A tryptophan sits on a loop in the middle of this binding site, with arginines and more aromatic side chains around it. The target is a phage protein from bacteria, and the binder was a 63-residue minibinder with two helices leading into a long tail. All structures and binding outcomes here are computed predictions, untested by experiment.

Target sequence: MTNIVYRIQDADGRGPWKLGFSRHWVEDRDDHDLLIPWYREFGRVDQRAIVGMHIGCGCRTEEQLRRWFTPTEYARLVEFGYRAVQMEVGRILAESNIQCVFERVRPLRWDVEPFALYEIGVKGVTA

Starting binder: MTLAEIFPNPTLDQLFALIDIGAELIKQGKTESPEFKDIVKFLDDWQDKNEGRIDLQAPKYIR

Backbone model:
Amino acid sequence: MTNIVYRIQDADGRGPWKLGFSRHWVEDRDDHDLLIPWYREFGRVDQRAIVGMHIGCGCRTEEQLRRWFTPTEYARLVEFGYRAVQMEVGRILAESNIQCVFERVRPLRWDVEPFALYEIGVKGVTA
Amino acid sequence: MTLAEIFPNPTLDQLFALIDIGAELIKQGKTESPEFKDIVKFLDDWQDKNEGRIDLQAPKYIR
């Protein structure tokens, strides 16, 4: 059984959720109560069970990922050096309709497949 | 006393508590304060020290 996760991460495999960073790329929308961080949604995962593993958060589908990142937010993150990736992961430690927490034997930067979550450019002009 | 001296080996609960303190400072408009900058630096250094093994997530915020 293969578990696939979609997420946005930088070249080191870090997500864009560093403290204080999101205000530089997030659009003004009233979604704080709907799109909460994993430690608030799930509480803590069992720290003993994750020793020696790589742990991250992400989405089980591209559609979930698009809920977290608008085209504008995505374009801003790409300018900061982030990319959307898909990756094989080990166990899904917790999941909901907006996100999951996963464990992985390999570092989050390795063996990832970059993809375009949105087309960047003159999207509105072609519509 | 620096956060690294107070928390040489922080637990995940301590890291999440620091994230929550930082999020409160953002709500108060105190992102230029030394307290906020110290928390940001500590968390970034911790994540580098752990080679990204656990990818921390702060709340989304616009302000």

The binder's first helix lay against the target's W38, Y39 and R40, its second against L19 and R14, and its tail ran past that central tryptophan, W17.

The first variant was Q47->Y, in the second helix, where the glutamine had packed against the target's R14 and hydrogen-bonded to it. According to the prediction, it bound about as well as the starting design, which stayed the running best. Tyrosine kept the packing without the hydrogen bond, suggesting that bond mattered little.

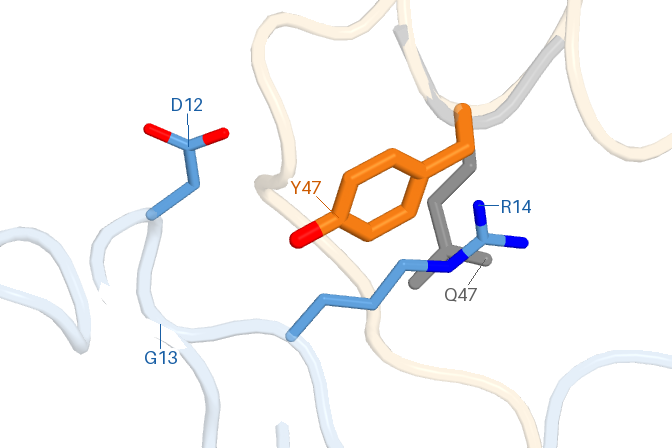
Q47->Y beside the target's R14, with the old side chain gray, the new one orange and target residues blue. The close-ups each come from a single predicted structure, whose polar contacts are dashed; some don't hold up in repeat predictions, and the text doesn't count them.

Next came D20->G in the first helix. The aspartate had formed a salt bridge with the target's R40, and had both touched and hydrogen-bonded to Y39. In the computational screen, the change weakened binding. Glycine made no lasting contact, so the lost charge pairing was a likely cause, perhaps along with glycine's tendency to loosen helices.

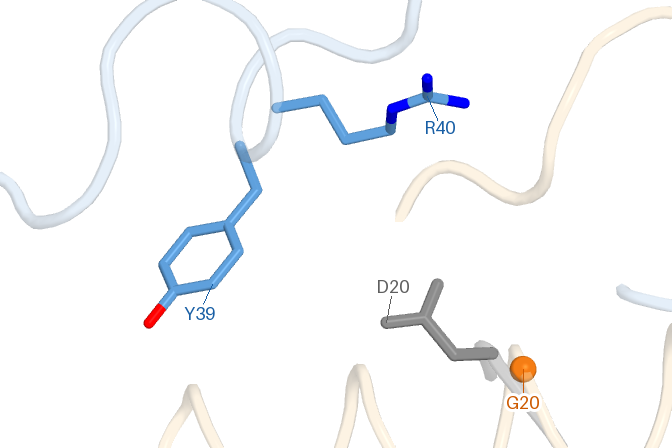
D20->G near the target's Y39 and R40.

R53->E, Q57->P and A58->P changed the tail together. R53 had touched the target's H54 and paired backbones with I55. Q57 had lain against W17, P37 and W38, hydrogen-bonding to W38's backbone, while A58 had paired backbones with W17 and touched L19. For this binder, the trio was predicted to hinder binding. The pose shifted, and although E53 gained a salt bridge with the target's R7, the bonds to W38 and W17 disappeared. Proline has no amide hydrogen to donate, which may make it a poor fit here.

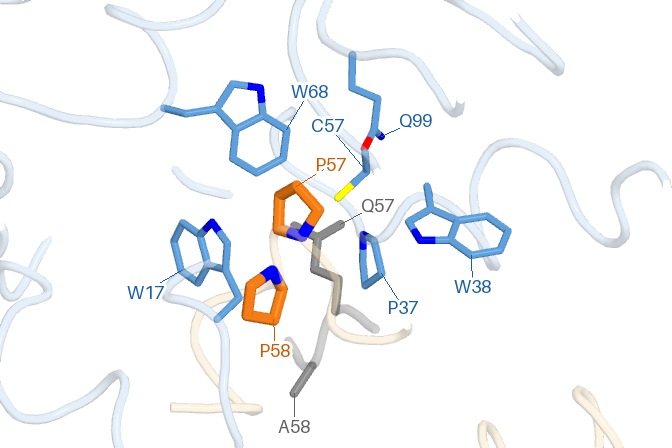
Q57->P and A58->P near the target's W17, P37 and W38, with the old binder laid onto the new pose.

Another variant combined F16->M, A23->W and A58->L. In the first helix, F16 had rested on the target's W38 and Y39, and A23 had only grazed L19. A58 was the tail's backbone link to W17. The bottom line was far poorer predicted binding. The model could not place the binder reliably, leaving no contacts to interpret. Crowding near L19 is conceivable, but no single change can be blamed.

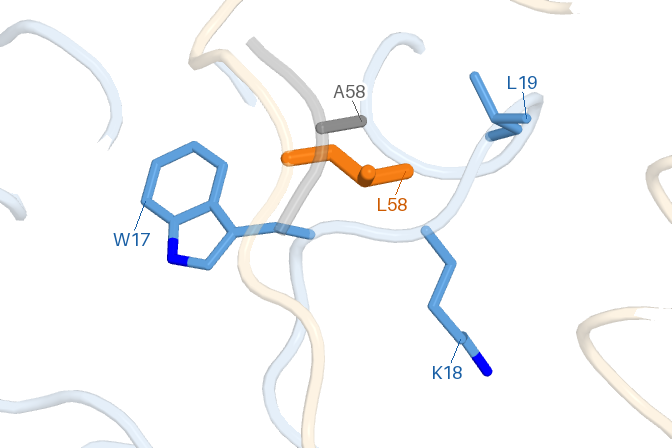
A58->L beside the target's W17, K18 and L19.

D55->E lengthened an acidic side chain in the tail by one carbon. The aspartate had made a salt bridge with the target's R7, touched R14, hydrogen-bonded to G15's backbone and paired backbones with I55. The prediction had this variant binding far better, and it became the running best. Glutamate kept the R7, G15 and I55 links and also reached the backbone of C57, while its own backbone bonded to W38. The extra reach probably let it tie more of the site together.

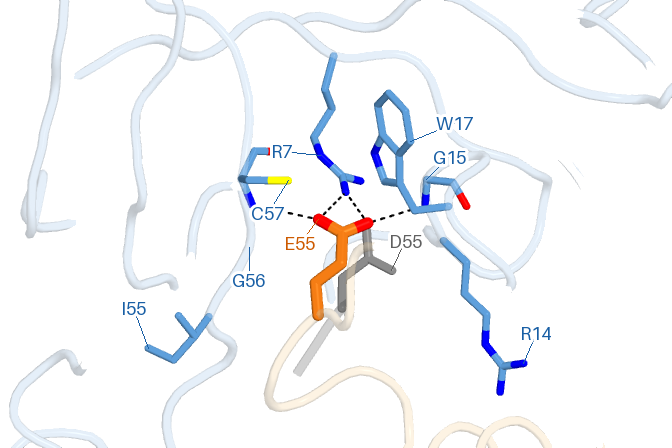
D55->E among the target's R7, G15, I55 and C57.

Q47->Y was tried on this new background, where Q47's backbone hydrogen-bonded to the target's R14. The screen predicted essentially unchanged binding, so glutamine stayed. Tyrosine again packed on R14, apparently an even trade.

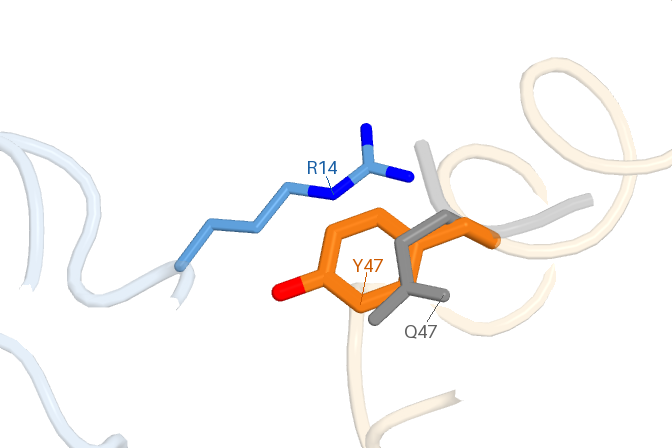
Q47->Y next to the target's R14.

E51->L was paired with Q57->Y. E51, just past the second helix, had hardly met the target's H54, whereas Q57 still nestled against W17, P37 and W38 and bonded to W38's backbone. The pair was predicted to hinder binding severely. Leucine touched the target's D12 and R14, and tyrosine added contact with Y39 but lost the hydrogen bond. The binder's D44 also lost a salt bridge with the target's K18. Added packing seemed a poor substitute for polar links, though the two changes cannot be separated.

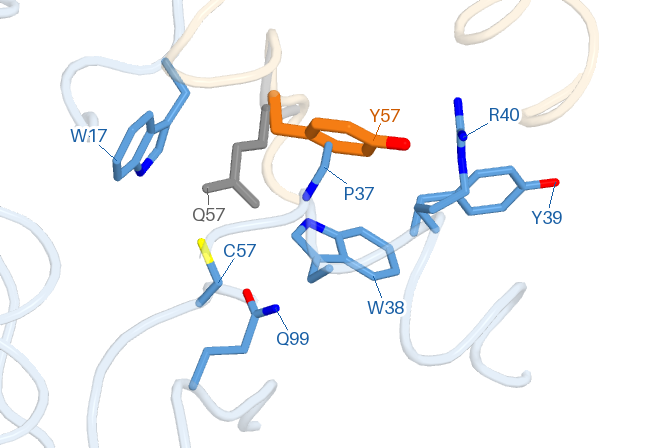
Q57->Y among the target's W17, P37, W38 and Y39.

Then came L12->P, Y61->S and R63->K. L12, early in the first helix, had touched the target's Y39. In the tail, Y61 had packed on V26, H32 and L35 and hydrogen-bonded to R29, while R63 had no stable partner. The computed verdict was improved binding, and all three changes entered the running best. P12 still touched Y39, and K63 merely brushed the target's R23. S61 used its backbone to bond to S22 and R23, as Y61 had in the starting design. A smaller residue may have let the tail settle there, but the credit belongs to the group.

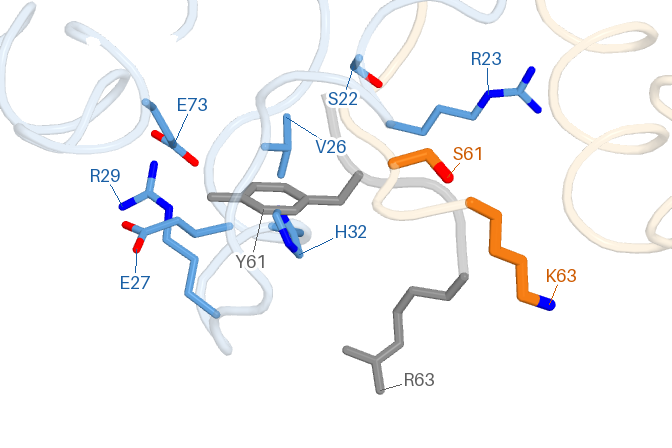
Y61->S and R63->K near the target's S22, R23, V26 and R29.

D20->E was combined with Q47->Y, at the positions that bonded to the target's R40 and R14, respectively. According to the prediction, this variant bound much like the running best, and it was not kept. Glutamate preserved the R40 salt bridge and tyrosine lay against R14, so both roles seemed to remain filled.

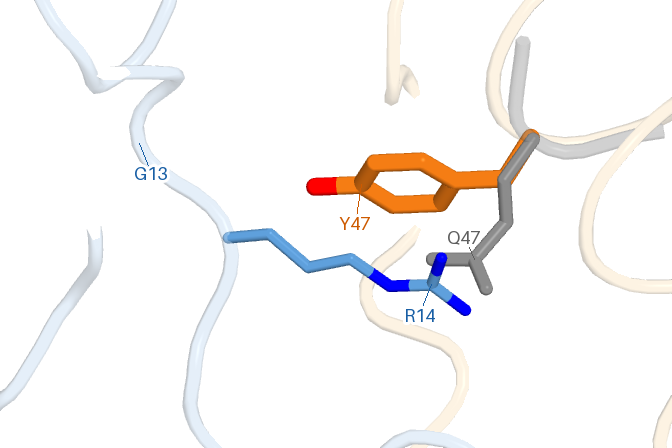
Q47->Y alongside the target's G13 and R14.

Q57->F, on its own, replaced the glutamine that packed among the target's W17, P37 and W38 and bonded to W38's backbone. The screen predicted weaker binding. Phenylalanine kept those neighbors and added C57 and W68, but could not make the hydrogen bond. Proline and tyrosine had lost it too, suggesting that this aromatic pocket needs a well-placed polar group.

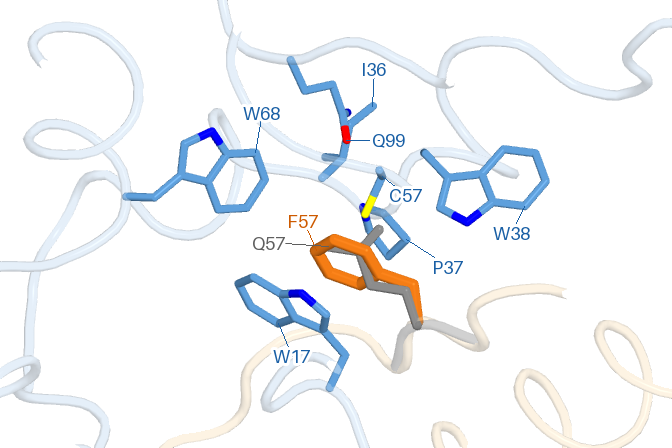
Q57->F among the target's W17, P37, W38, C57 and W68.

Another variant joined Q57->F at that pocket with D13->A and F16->E in the first helix. D13 had bonded to the target's Y39 and formed a salt bridge with R44, and F16 had covered W38 and Y39. Together, they were predicted to hinder binding greatly. E16 took over the R44 salt bridge but gave up the aromatic packing, A13 scarcely reached the target, and F57 retained only W17. Disturbing the helix and tail at once probably compounded the damage.

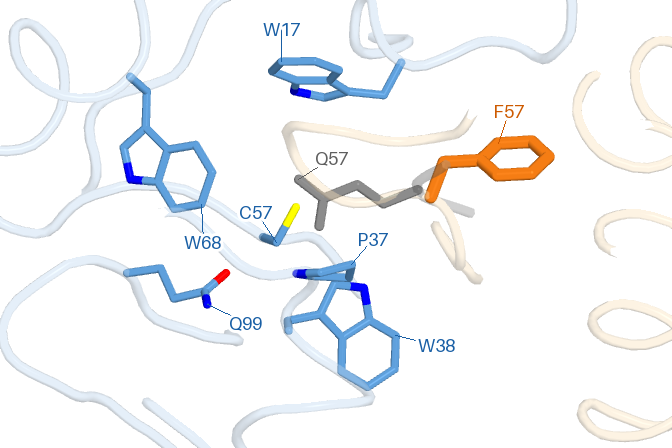
Q57->F near the target's W17, P37 and W38.

D20->E was next paired with F36->Y. D20 had held the target's R40, and F36, in the second helix, had rested on L19. The bottom line was better predicted binding, making this the running best. Both new residues kept those partners, and the binder's I26 also came against L19. Since D20->E had appeared in a neutral variant, F36->Y may have mattered more, but it was never tested alone and the contacts explain little.

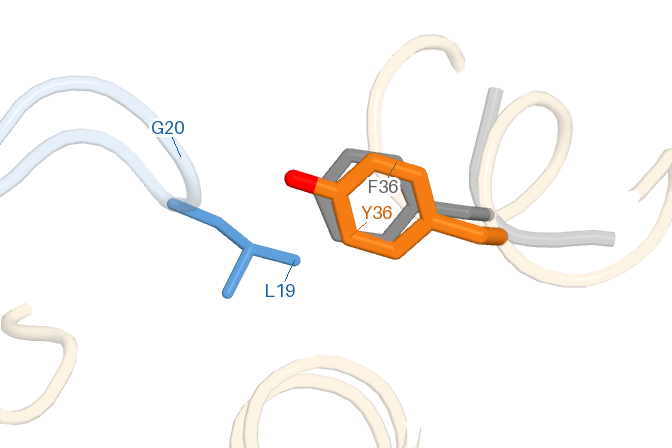
F36->Y beside the target's L19 and G20.

R53->I, I54->M and S61->E all lay in the tail. R53 had paired backbones with the target's I55, I54 had packed on W38 and I55, and S61 had made backbone bonds to S22 and R23. The prediction put this variant's binding below the running best. All those contacts survived, and E61 added a bond to the target's G20. The binder's K60 lost its bond to the backbone of the target's W68, but the cause of the decline was unclear.

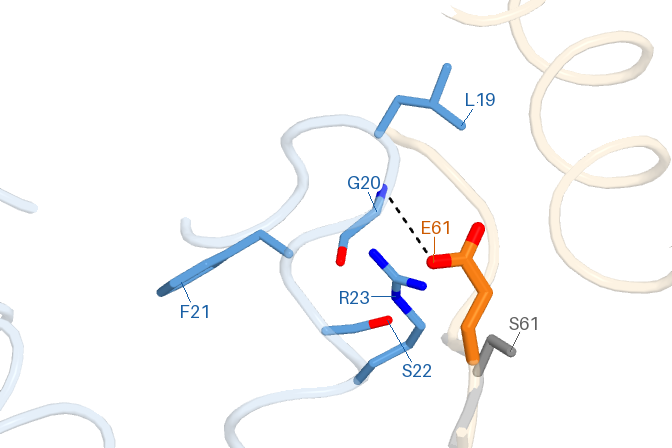
S61->E near the target's G20, S22 and R23.

E55->G removed the side chain that linked the target's R7, G15 and C57 and lay against W17. In the screen, predicted binding fell sharply. Glycine kept only the backbone bonds to W38 and I55. With glycine far behind glutamate, and aspartate far behind it earlier, both charge and reach appeared important here.

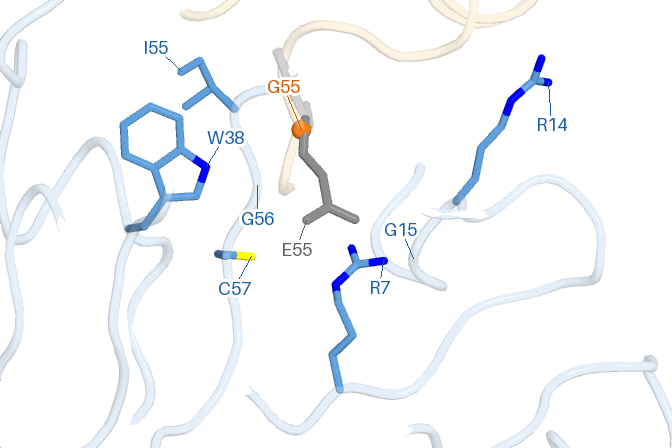
E55->G among the target's R7, G15, I55 and C57.

P12->Q came with R53->M. P12 had touched the target's Y39, and R53 had paired backbones with I55. For this binder, the pair was predicted to be roughly binding-neutral, and it was not carried forward. Q12 moved to the target's R44 and V45, while M53 kept the backbone pairing, which plausibly asks little of the side chain.

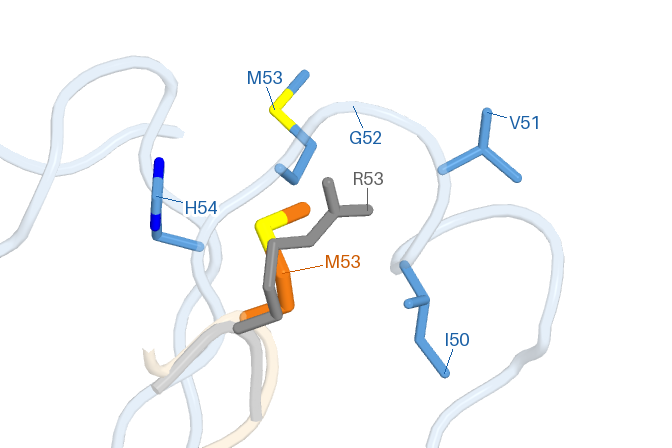
R53->M near the target's G52, M53 and H54.

S61->N enlarged the residue whose backbone bonded to the target's S22 and R23. The computed result was poorer binding. Asparagine kept the S22 bond but lost R23, and, as in the variant containing E61, the binder's K60 let go of the target's W68. Larger side chains here may nudge the tail out of position.

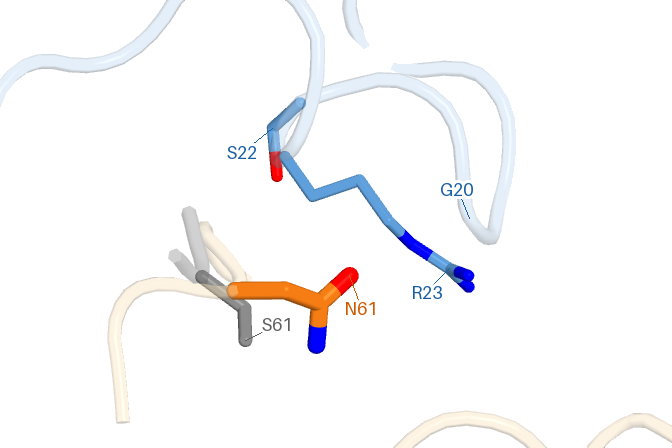
S61->N near the target's G20, S22 and R23.

The overall best carried L12->P, D20->E, F36->Y, D55->E, Y61->S and R63->K. It had a confidently modelled interface and was predicted to bind far better than the starting design.

Final binder: MTLAEIFPNPTPDQLFALIEIGAELIKQGKTESPEYKDIVKFLDDWQDKNEGRIELQAPKSIK

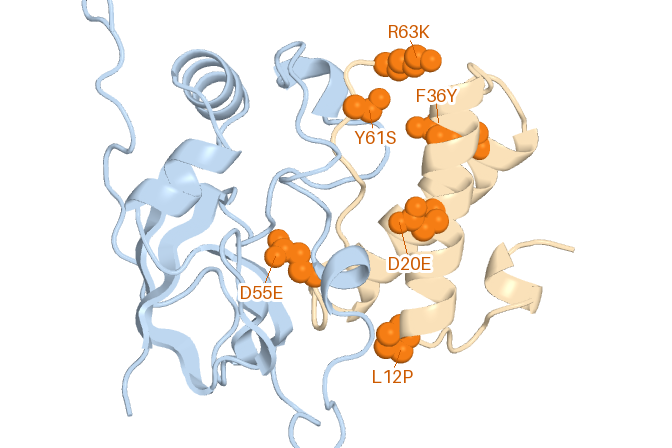
The final complex, with the target pale blue, the binder pale orange and side chains that differ from the start as orange spheres.

The predictions favor a binder anchored through its tail. Position 55 wants glutamate, long enough to link the target's R7 with the backbones of G15 and C57. Position 57 does best with glutamine bonding to W38's backbone, and position 61 appears to suit a small serine beside S22 and R23. The backbone pairings of binder positions 53 and 55 with the target's I55, and of 58 with W17, look worth preserving.

On the helices, the favored designs kept acids at 13 and 20 facing the target's R44 and R40, phenylalanine at 16 over W38 and Y39, and an aromatic residue at 36 against L19. Position 47 accepted glutamine or tyrosine. The predictions argue against glycine at 20 or 55, rings at 57 and asparagine at 61. Proline or leucine at 58 is also suspect, although each was tried only alongside other changes.